User: The target is a DUF4440 domain-containing protein from Gammaproteobacteria, possibly just one domain of it. Where does this 72-residue minibinder sit?

Target: MLEQAVYRIGANVQSNLQHAEQLLVLLQSAINQRNWSLFSSCFSEDAVLVNLFGQRLTGPAQLIDYQQQLIDRHQDRVWIYQLLHLQQLDLDTFLINAEQQWYQRGRQHKVGLSCTPLYVAKRQGEKWQICAGNML

Starting binder: MRSLDAYAESDRPGFVGFVTERALEEFLRRHPRVRVRASRPFGEFTRVNLENPRGEFFVVSVIDEATAARLQ

Predicted complex (target, then binder):
């Protein structure tokens, strides 16, 4: 008998975990694939994030420009998000603390630490999007 | 919901869901080209980030058998 290998979080487990994990893996994929349409979909139109230099980036276009520059400076890296902390702020808002790691493409497993961003995500209809945070 | 096997050569990323350690071990045995890129505890779960041979990522949360029984 083949057993079902995948389980779902039911009503008695915090549902935001599934949404946070989905958001992070989509963002991770977008960065690694340079998929700017997918990247933009991870952020609200009015998203505000502060980078490592204290500069405020507003909206997906500015976020893409900044992310593009970082990737261009580290072209051989594969970026990995780890989930460190998840906190529900209200019914349609949660806080994600993540750890952004990397390894060099084509080498043995070596993982470097890049930053530990803090993201605020809000529900937009059926989707969740980052509306605020930092990129460190 | 897509099965875990569906991610082994998928060109789409995603959070798969919750799997037992046994299920993940059998999956990796069936798909030796899938690589575990990161593994970290998160609460009572272990979060595992995987990369398939197409270069695409997917994530599972590993649960123990007691937790799996409660989720059924």
């Amino acid at each position: 008998m083949l057993e079902q290998a995948v389980y779902r979080i039911g009503a008695n487990v915090q549902s935001n975990l599934q949404h946070a994990e989905q958001l992070l893996v989509l963002l991770q994929s977008a960065i690694n694939q340079r998929n700017w349409s997918l990247f933009s979909s991870c952020f609200s139109e009015d998203a505000v994030l502060v980078n490592l230099f204290g500069q405020r980036l507003t909206g997906p276009a500015q976020l893409i420009d900044y992310q593009q520059q970082l990737i261009d400076r580290h072209q051989d890296r594969v970026w990995i998000y780890q989930l460190l902390h998840l906190q529900q702020l209200d019914l349609d808002t949660f806080l994600i603390n993540a750890e952004q790691q990397w390894y060099q493409r084509g080498r043995q497993h070596k993982v470097g630490l890049s930053c530990t961003p803090l993201y605020v995500a809000k529900r937009q209809g059926e989707k969740w999007q980052i509306c605020a945070g930092n990129m460190l | 919901m897509r099965s875990l096997d569906a991610y082994a050569e998928s060109d789409r990323p995603g959070f798969v869901g919750f799997v037992t350690e046994r299920a993940l071990e059998e999956f990796l045995r069936r798909h030796p080209r899938v690589r575990v890129r990161a593994s970290r505890p998160f609460g009572e779960f272990t979060r595992v980030n995987l990369e398939n041979p197409r270069g695409e990522f997917f994530v599972v949360s590993v649960i123990d058998e007691a937790t799996a029984a409660r989720l059924q």

Reply: It lies across the target's helical stretch from L17 to Q33, the strand residues V78 to H85 and Y103, and the loop around V6 and Y7. Structures and effects on binding here all come from computation, not experiment.

User: What does a mutant with L to Y at binder position 4 and R to M at position 37 do?

Reply: L4 grazes target V6, while R37 hydrogen-bonds to target Y103. The mutant scores below the start. Y4 reaches target L2 and V6, and M37 meets target I80, but binder positions 37 and 51 both lose their bonds to Y103. That may be the cost, though neither substitution is isolated.

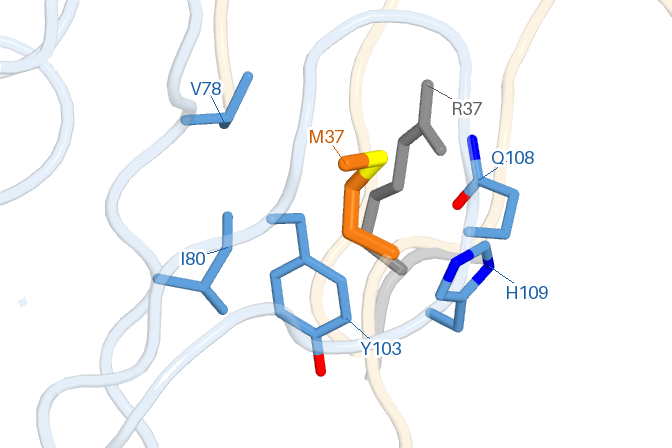
R to M at position 37 near target I80 and Y103, with the old side chain gray, the new one orange and target residues blue. Only one of the repeated predictions is pictured each time, with dashes for its possible hydrogen bonds; a bond that most other predictions lack is treated as absent in the text.

User: And R to Q at position 35 with E to R at position 56?

Reply: R35 has no steady contact, and E56 hydrogen-bonds to target S29 and Q33. Predicted affinity is far lower. The complex cannot be placed reliably, so there are no new contacts to interpret.

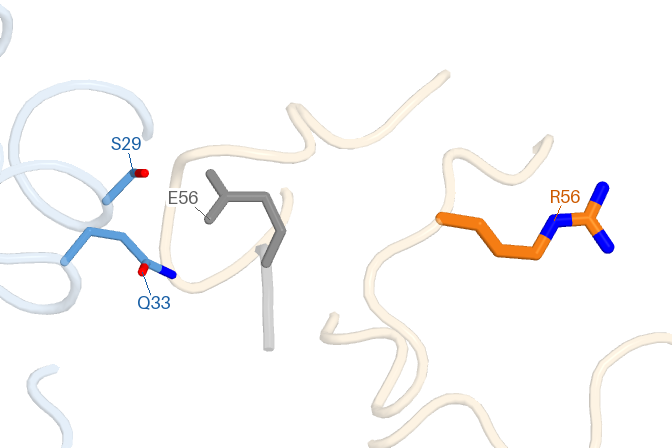
E to R at position 56, overlaid on the earlier pose, beside target S29 and Q33.

User: What about L to I at position 4?

Reply: L4, in the binder's first helix, only brushes target V6. The modelled interface deteriorates sharply. I4 meets target Q4, and binder L71 leaves target Y7. A β-branched residue may suit the helix poorly, but the contacts hardly explain so large a drop.

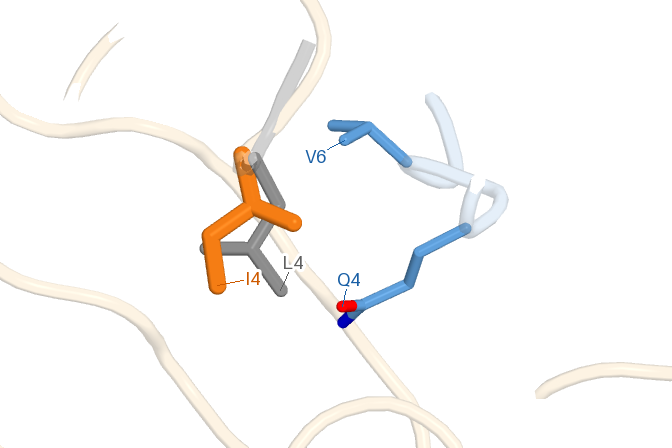
L to I at position 4, with target Q4 and V6.

User: P to S at position 13?

Reply: This loop proline rests against target S29. The mutant scores below the working design, still the starting sequence. Serine hydrogen-bonds to S29, but binder R47, E51 and E56 each lose a hydrogen bond, perhaps because the loop is looser.

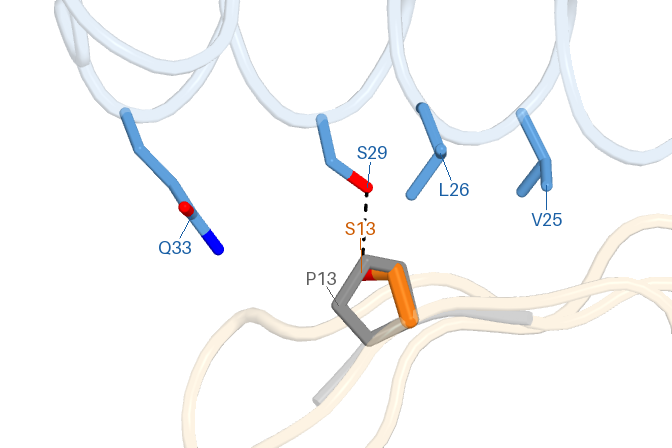
P to S at position 13, with target V25, L26 and S29.

User: How about R to Y at position 37 with E to R at position 56?

Reply: R37 bonds to target Y103, and E56 to target S29 and Q33. Predicted affinity is lower. Y37 covers target V78, I80 and Y103, while R56 leans on Q33 without the former hydrogen bonds. Losing them might outweigh the added packing, but the two effects cannot be separated.

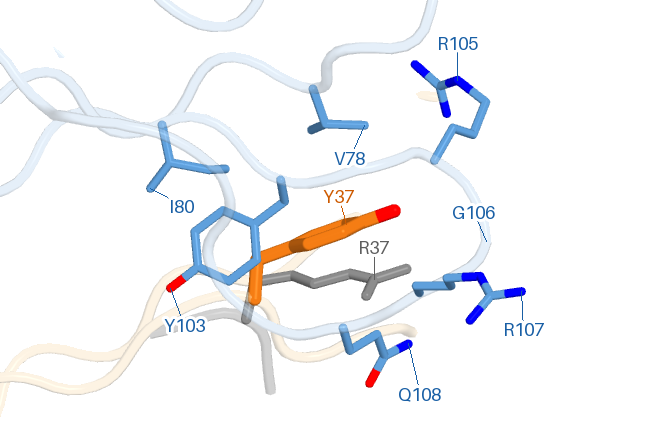
R to Y at position 37, with target V78, I80 and Y103.

User: F to Q at position 18?

Reply: F18, on the binder's first strand, pairs its backbone with target Y7 and nestles against Y7, I9 and L17. The modelled interface deteriorates. The pose shifts, and glutamine only skims target V6 and Q14. A polar side chain probably cannot hold this hydrophobic patch.

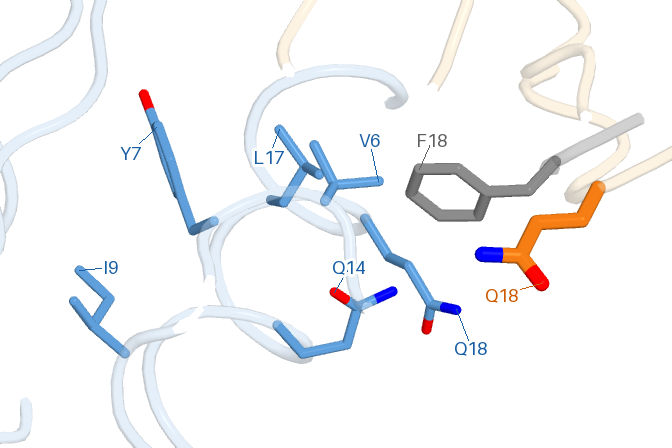
F to Q at position 18, with target Y7, I9 and L17.

User: R to W at position 37?

Reply: The arginine lies against target Y103 and hydrogen-bonds to it. This mutant scores above the start and becomes the working design. Tryptophan spreads over target V78, I80, Y103, R105 and Q108, and binder E51 trades its Y103 bond for a salt bridge with R105. The broad ring likely helps by covering more nonpolar surface.

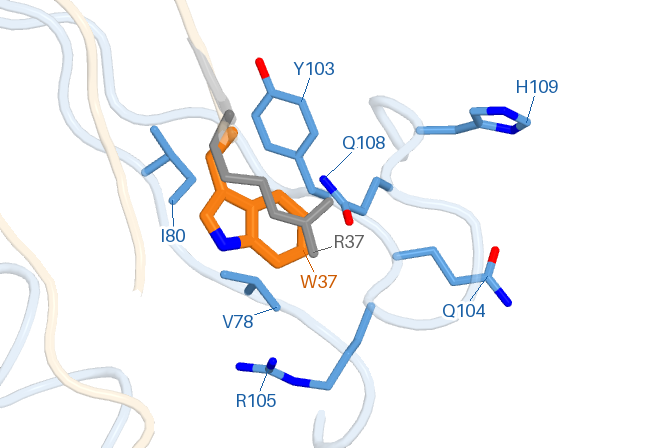
R to W at position 37, with target V78, I80, Y103, R105 and Q108.

User: E to D at position 9 with E to R at position 56?

Reply: E9 has no lasting contact, while E56 bonds to target S29 and Q33. Predicted affinity is higher, and both substitutions join W37. D9 stays clear of the target and R56 rests on Q33. Elsewhere, binder M1, P13 and Q72 gain contacts with target R8, L26 and Y7, respectively. The cause is unclear, especially as R56 also appears in mutants that score lower.

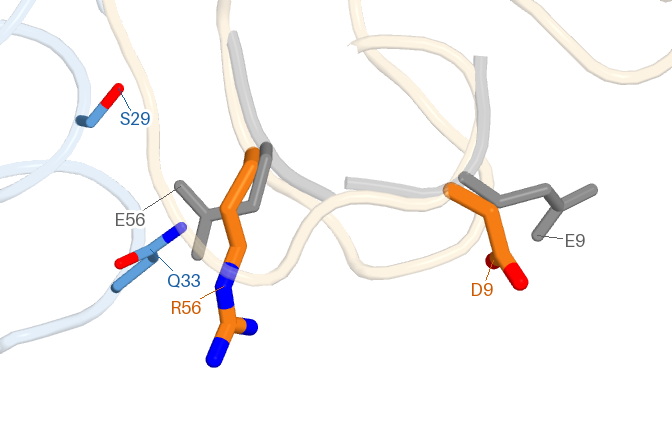
E to R at position 56, paired with E to D at position 9, with target S29 and Q33.

User: F to L at position 18?

Reply: The phenylalanine sits among target Y7, I9 and L17, its backbone bonded to Y7. The mutant scores below the working design. Leucine keeps no steady contact, and binder M1, V16 and I63 lose their hold on the target loop. Together with the glutamine result, this suggests that the ring's size and shape matter beyond hydrophobicity.

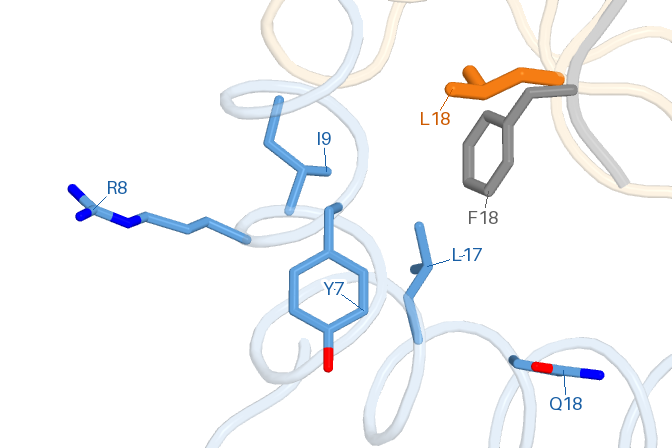
F to L at position 18, with target Y7, I9 and L17.

User: G to V at position 17?

Reply: This loop glycine lightly touches target V6 and Y7. Predicted affinity is much lower. Valine meets target Q18, and neighboring binder F18 loses its backbone pairing with Y7. Glycine probably permits a conformation or close approach that valine cannot.

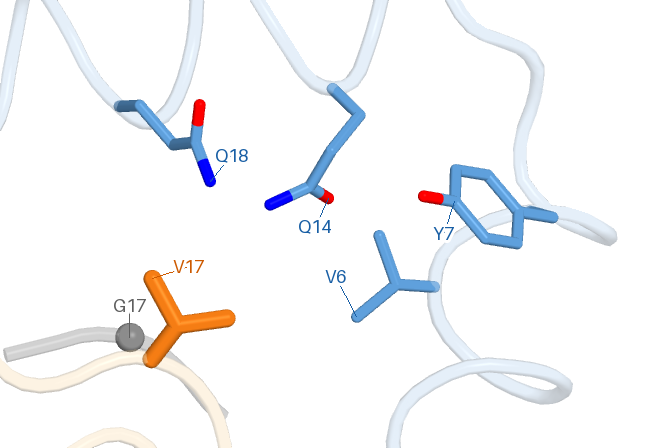
G to V at position 17, with target V6, Y7 and Q18.

User: M to Q at position 1?

Reply: M1 lies against target V6 and R8. The modelled interface deteriorates. Glutamine scarcely reaches R8, and binder F18 and Q72 lose contacts with target Y7. Methionine's nonpolar chain may help steady that loop.

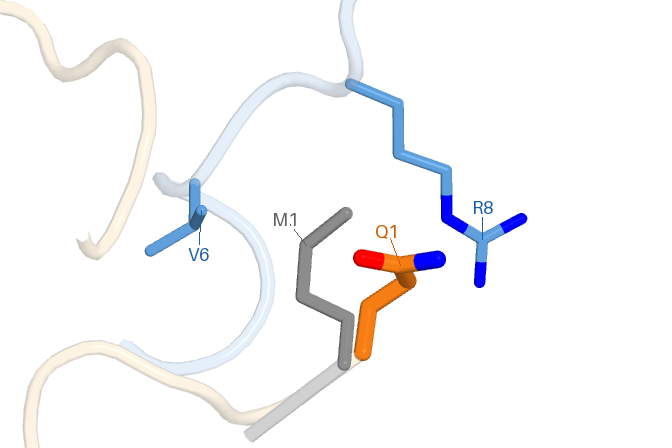
M to Q at position 1, with target V6 and R8.

User: Q to R at position 72?

Reply: The terminal glutamine touches target Y7 and hydrogen-bonds to it. Predicted affinity is essentially unchanged, and the working design keeps Q72. Arginine also bonds to Y7, so either long polar side chain seems to serve.

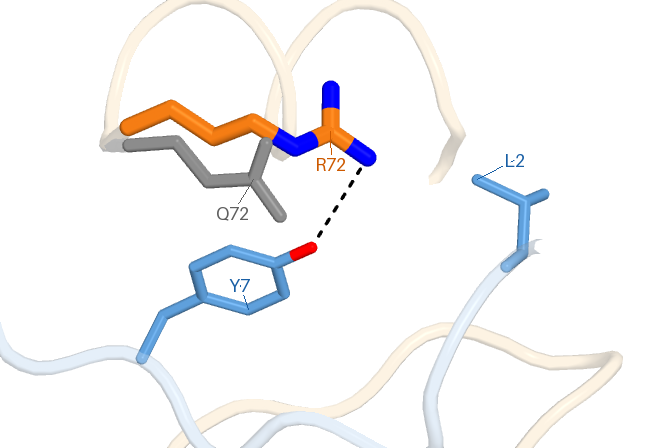
Q to R at position 72, with target L2 and Y7.

User: S to Y at position 61?

Reply: S61, on the binder's fourth strand, only just reaches target E21. The modelled interface improves, and Y61 enters the working design. Its ring lies against target L17 and E21, and it hydrogen-bonds to E21, while binder F42 gives up L17. Tyrosine appears to fill space that serine leaves open.

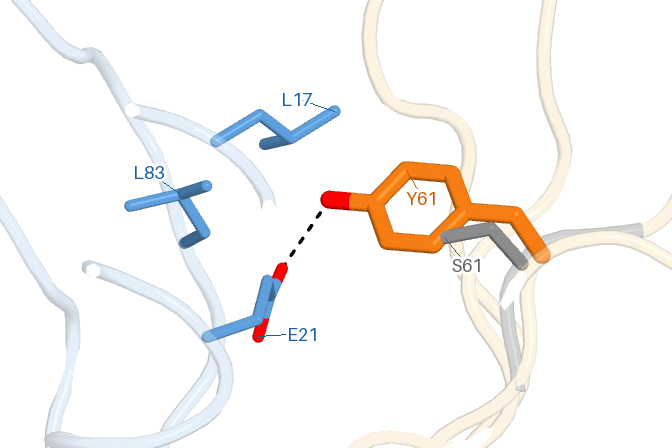
S to Y at position 61, with target L17, E21 and L83.

User: F to V at position 57?

Reply: F57 spans target Q28, S29, N32, V78 and I80, with a backbone bond to S29. The mutant scores far below the working design. Valine touches only target V25, Q28 and S29, and seems too short to bridge from the helix to the strand.

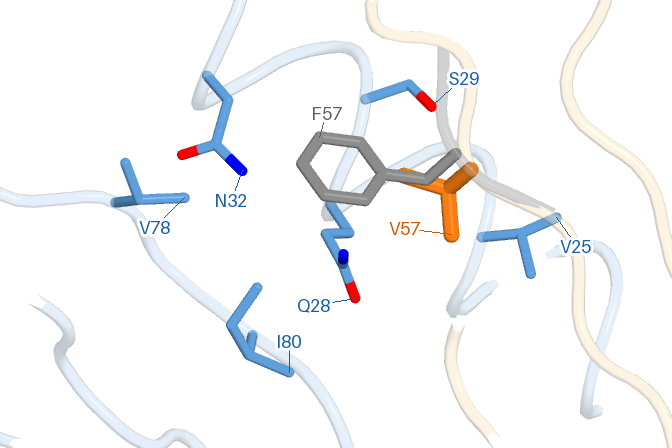
F to V at position 57, with target Q28, S29, N32, V78 and I80.

User: P to V at position 13?

Reply: The proline now contacts target L26 and S29. Predicted affinity is lower. Valine keeps both, adds target V25 and makes a backbone bond to target Q22. These contacts do not explain the loss, which may reflect the missing rigidity of proline.

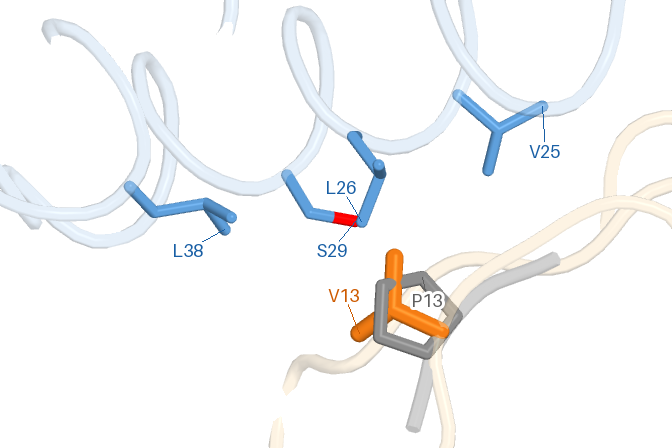
P to V at position 13, with target V25, L26 and S29.

User: P to L at position 13?

Reply: Again the proline starts against target L26 and S29. The modelled interface deteriorates greatly. Leucine retains only L26, and binder F57 loses its backbone bond to S29. Since serine, valine and leucine all score lower, proline's compact ring probably sets the loop's shape.

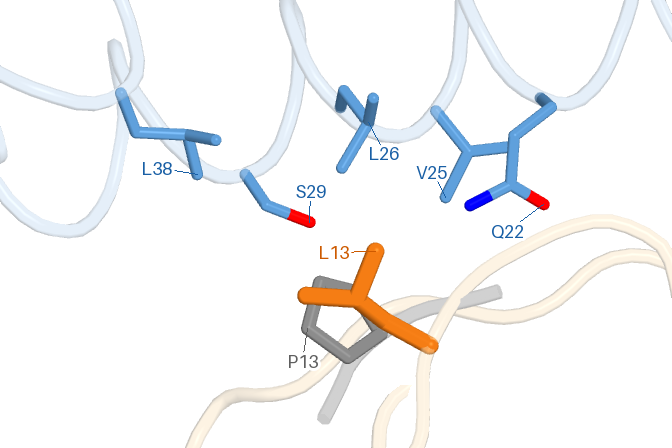
P to L at position 13, with target L26 and S29.

User: Which design comes out best overall?

Reply: The one carrying D9, W37, R56 and Y61, which scores far above the start and has a confidently predicted interface.

Final binder: MRSLDAYADSDRPGFVGFVTERALEEFLRRHPRVRVWASRPFGEFTRVNLENPRGRFFVVYVIDEATAARLQ

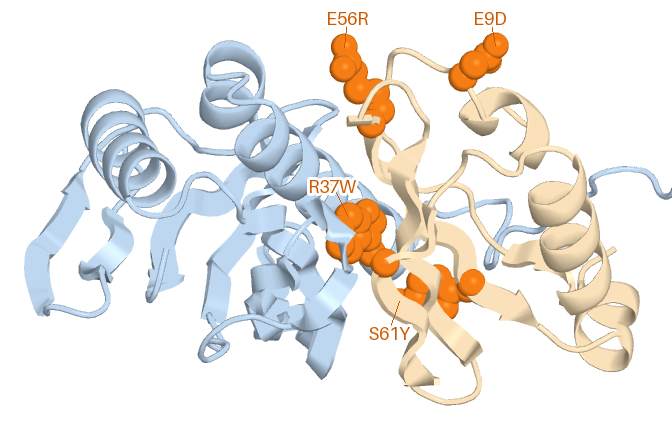
The final complex, with the target pale blue, the binder pale orange and side chains that differ from the start as orange spheres.

User: What does this target want from a binder?

Reply: The predictions favor large aromatic side chains on the binder's strands: F18 against target Y7 and I9, W37 over target V78, I80 and Y103, F57 between the target's helix and strand, and Y61 against target L17 and E21. They also favor keeping binder P13 and G17, apparently for loop shape, along with M1 and L4. Position 72 accepts glutamine or arginine, while D9 and R56 are supported only as a pair.

Binder R40, R47 and E51 form modelled salt bridges with target E99, E21 and R105, respectively, though none is tested by substitution. The predictions argue against shrinking the aromatics at 18 and 57, adding bulk at 17, or replacing the proline at 13 just to gain a contact.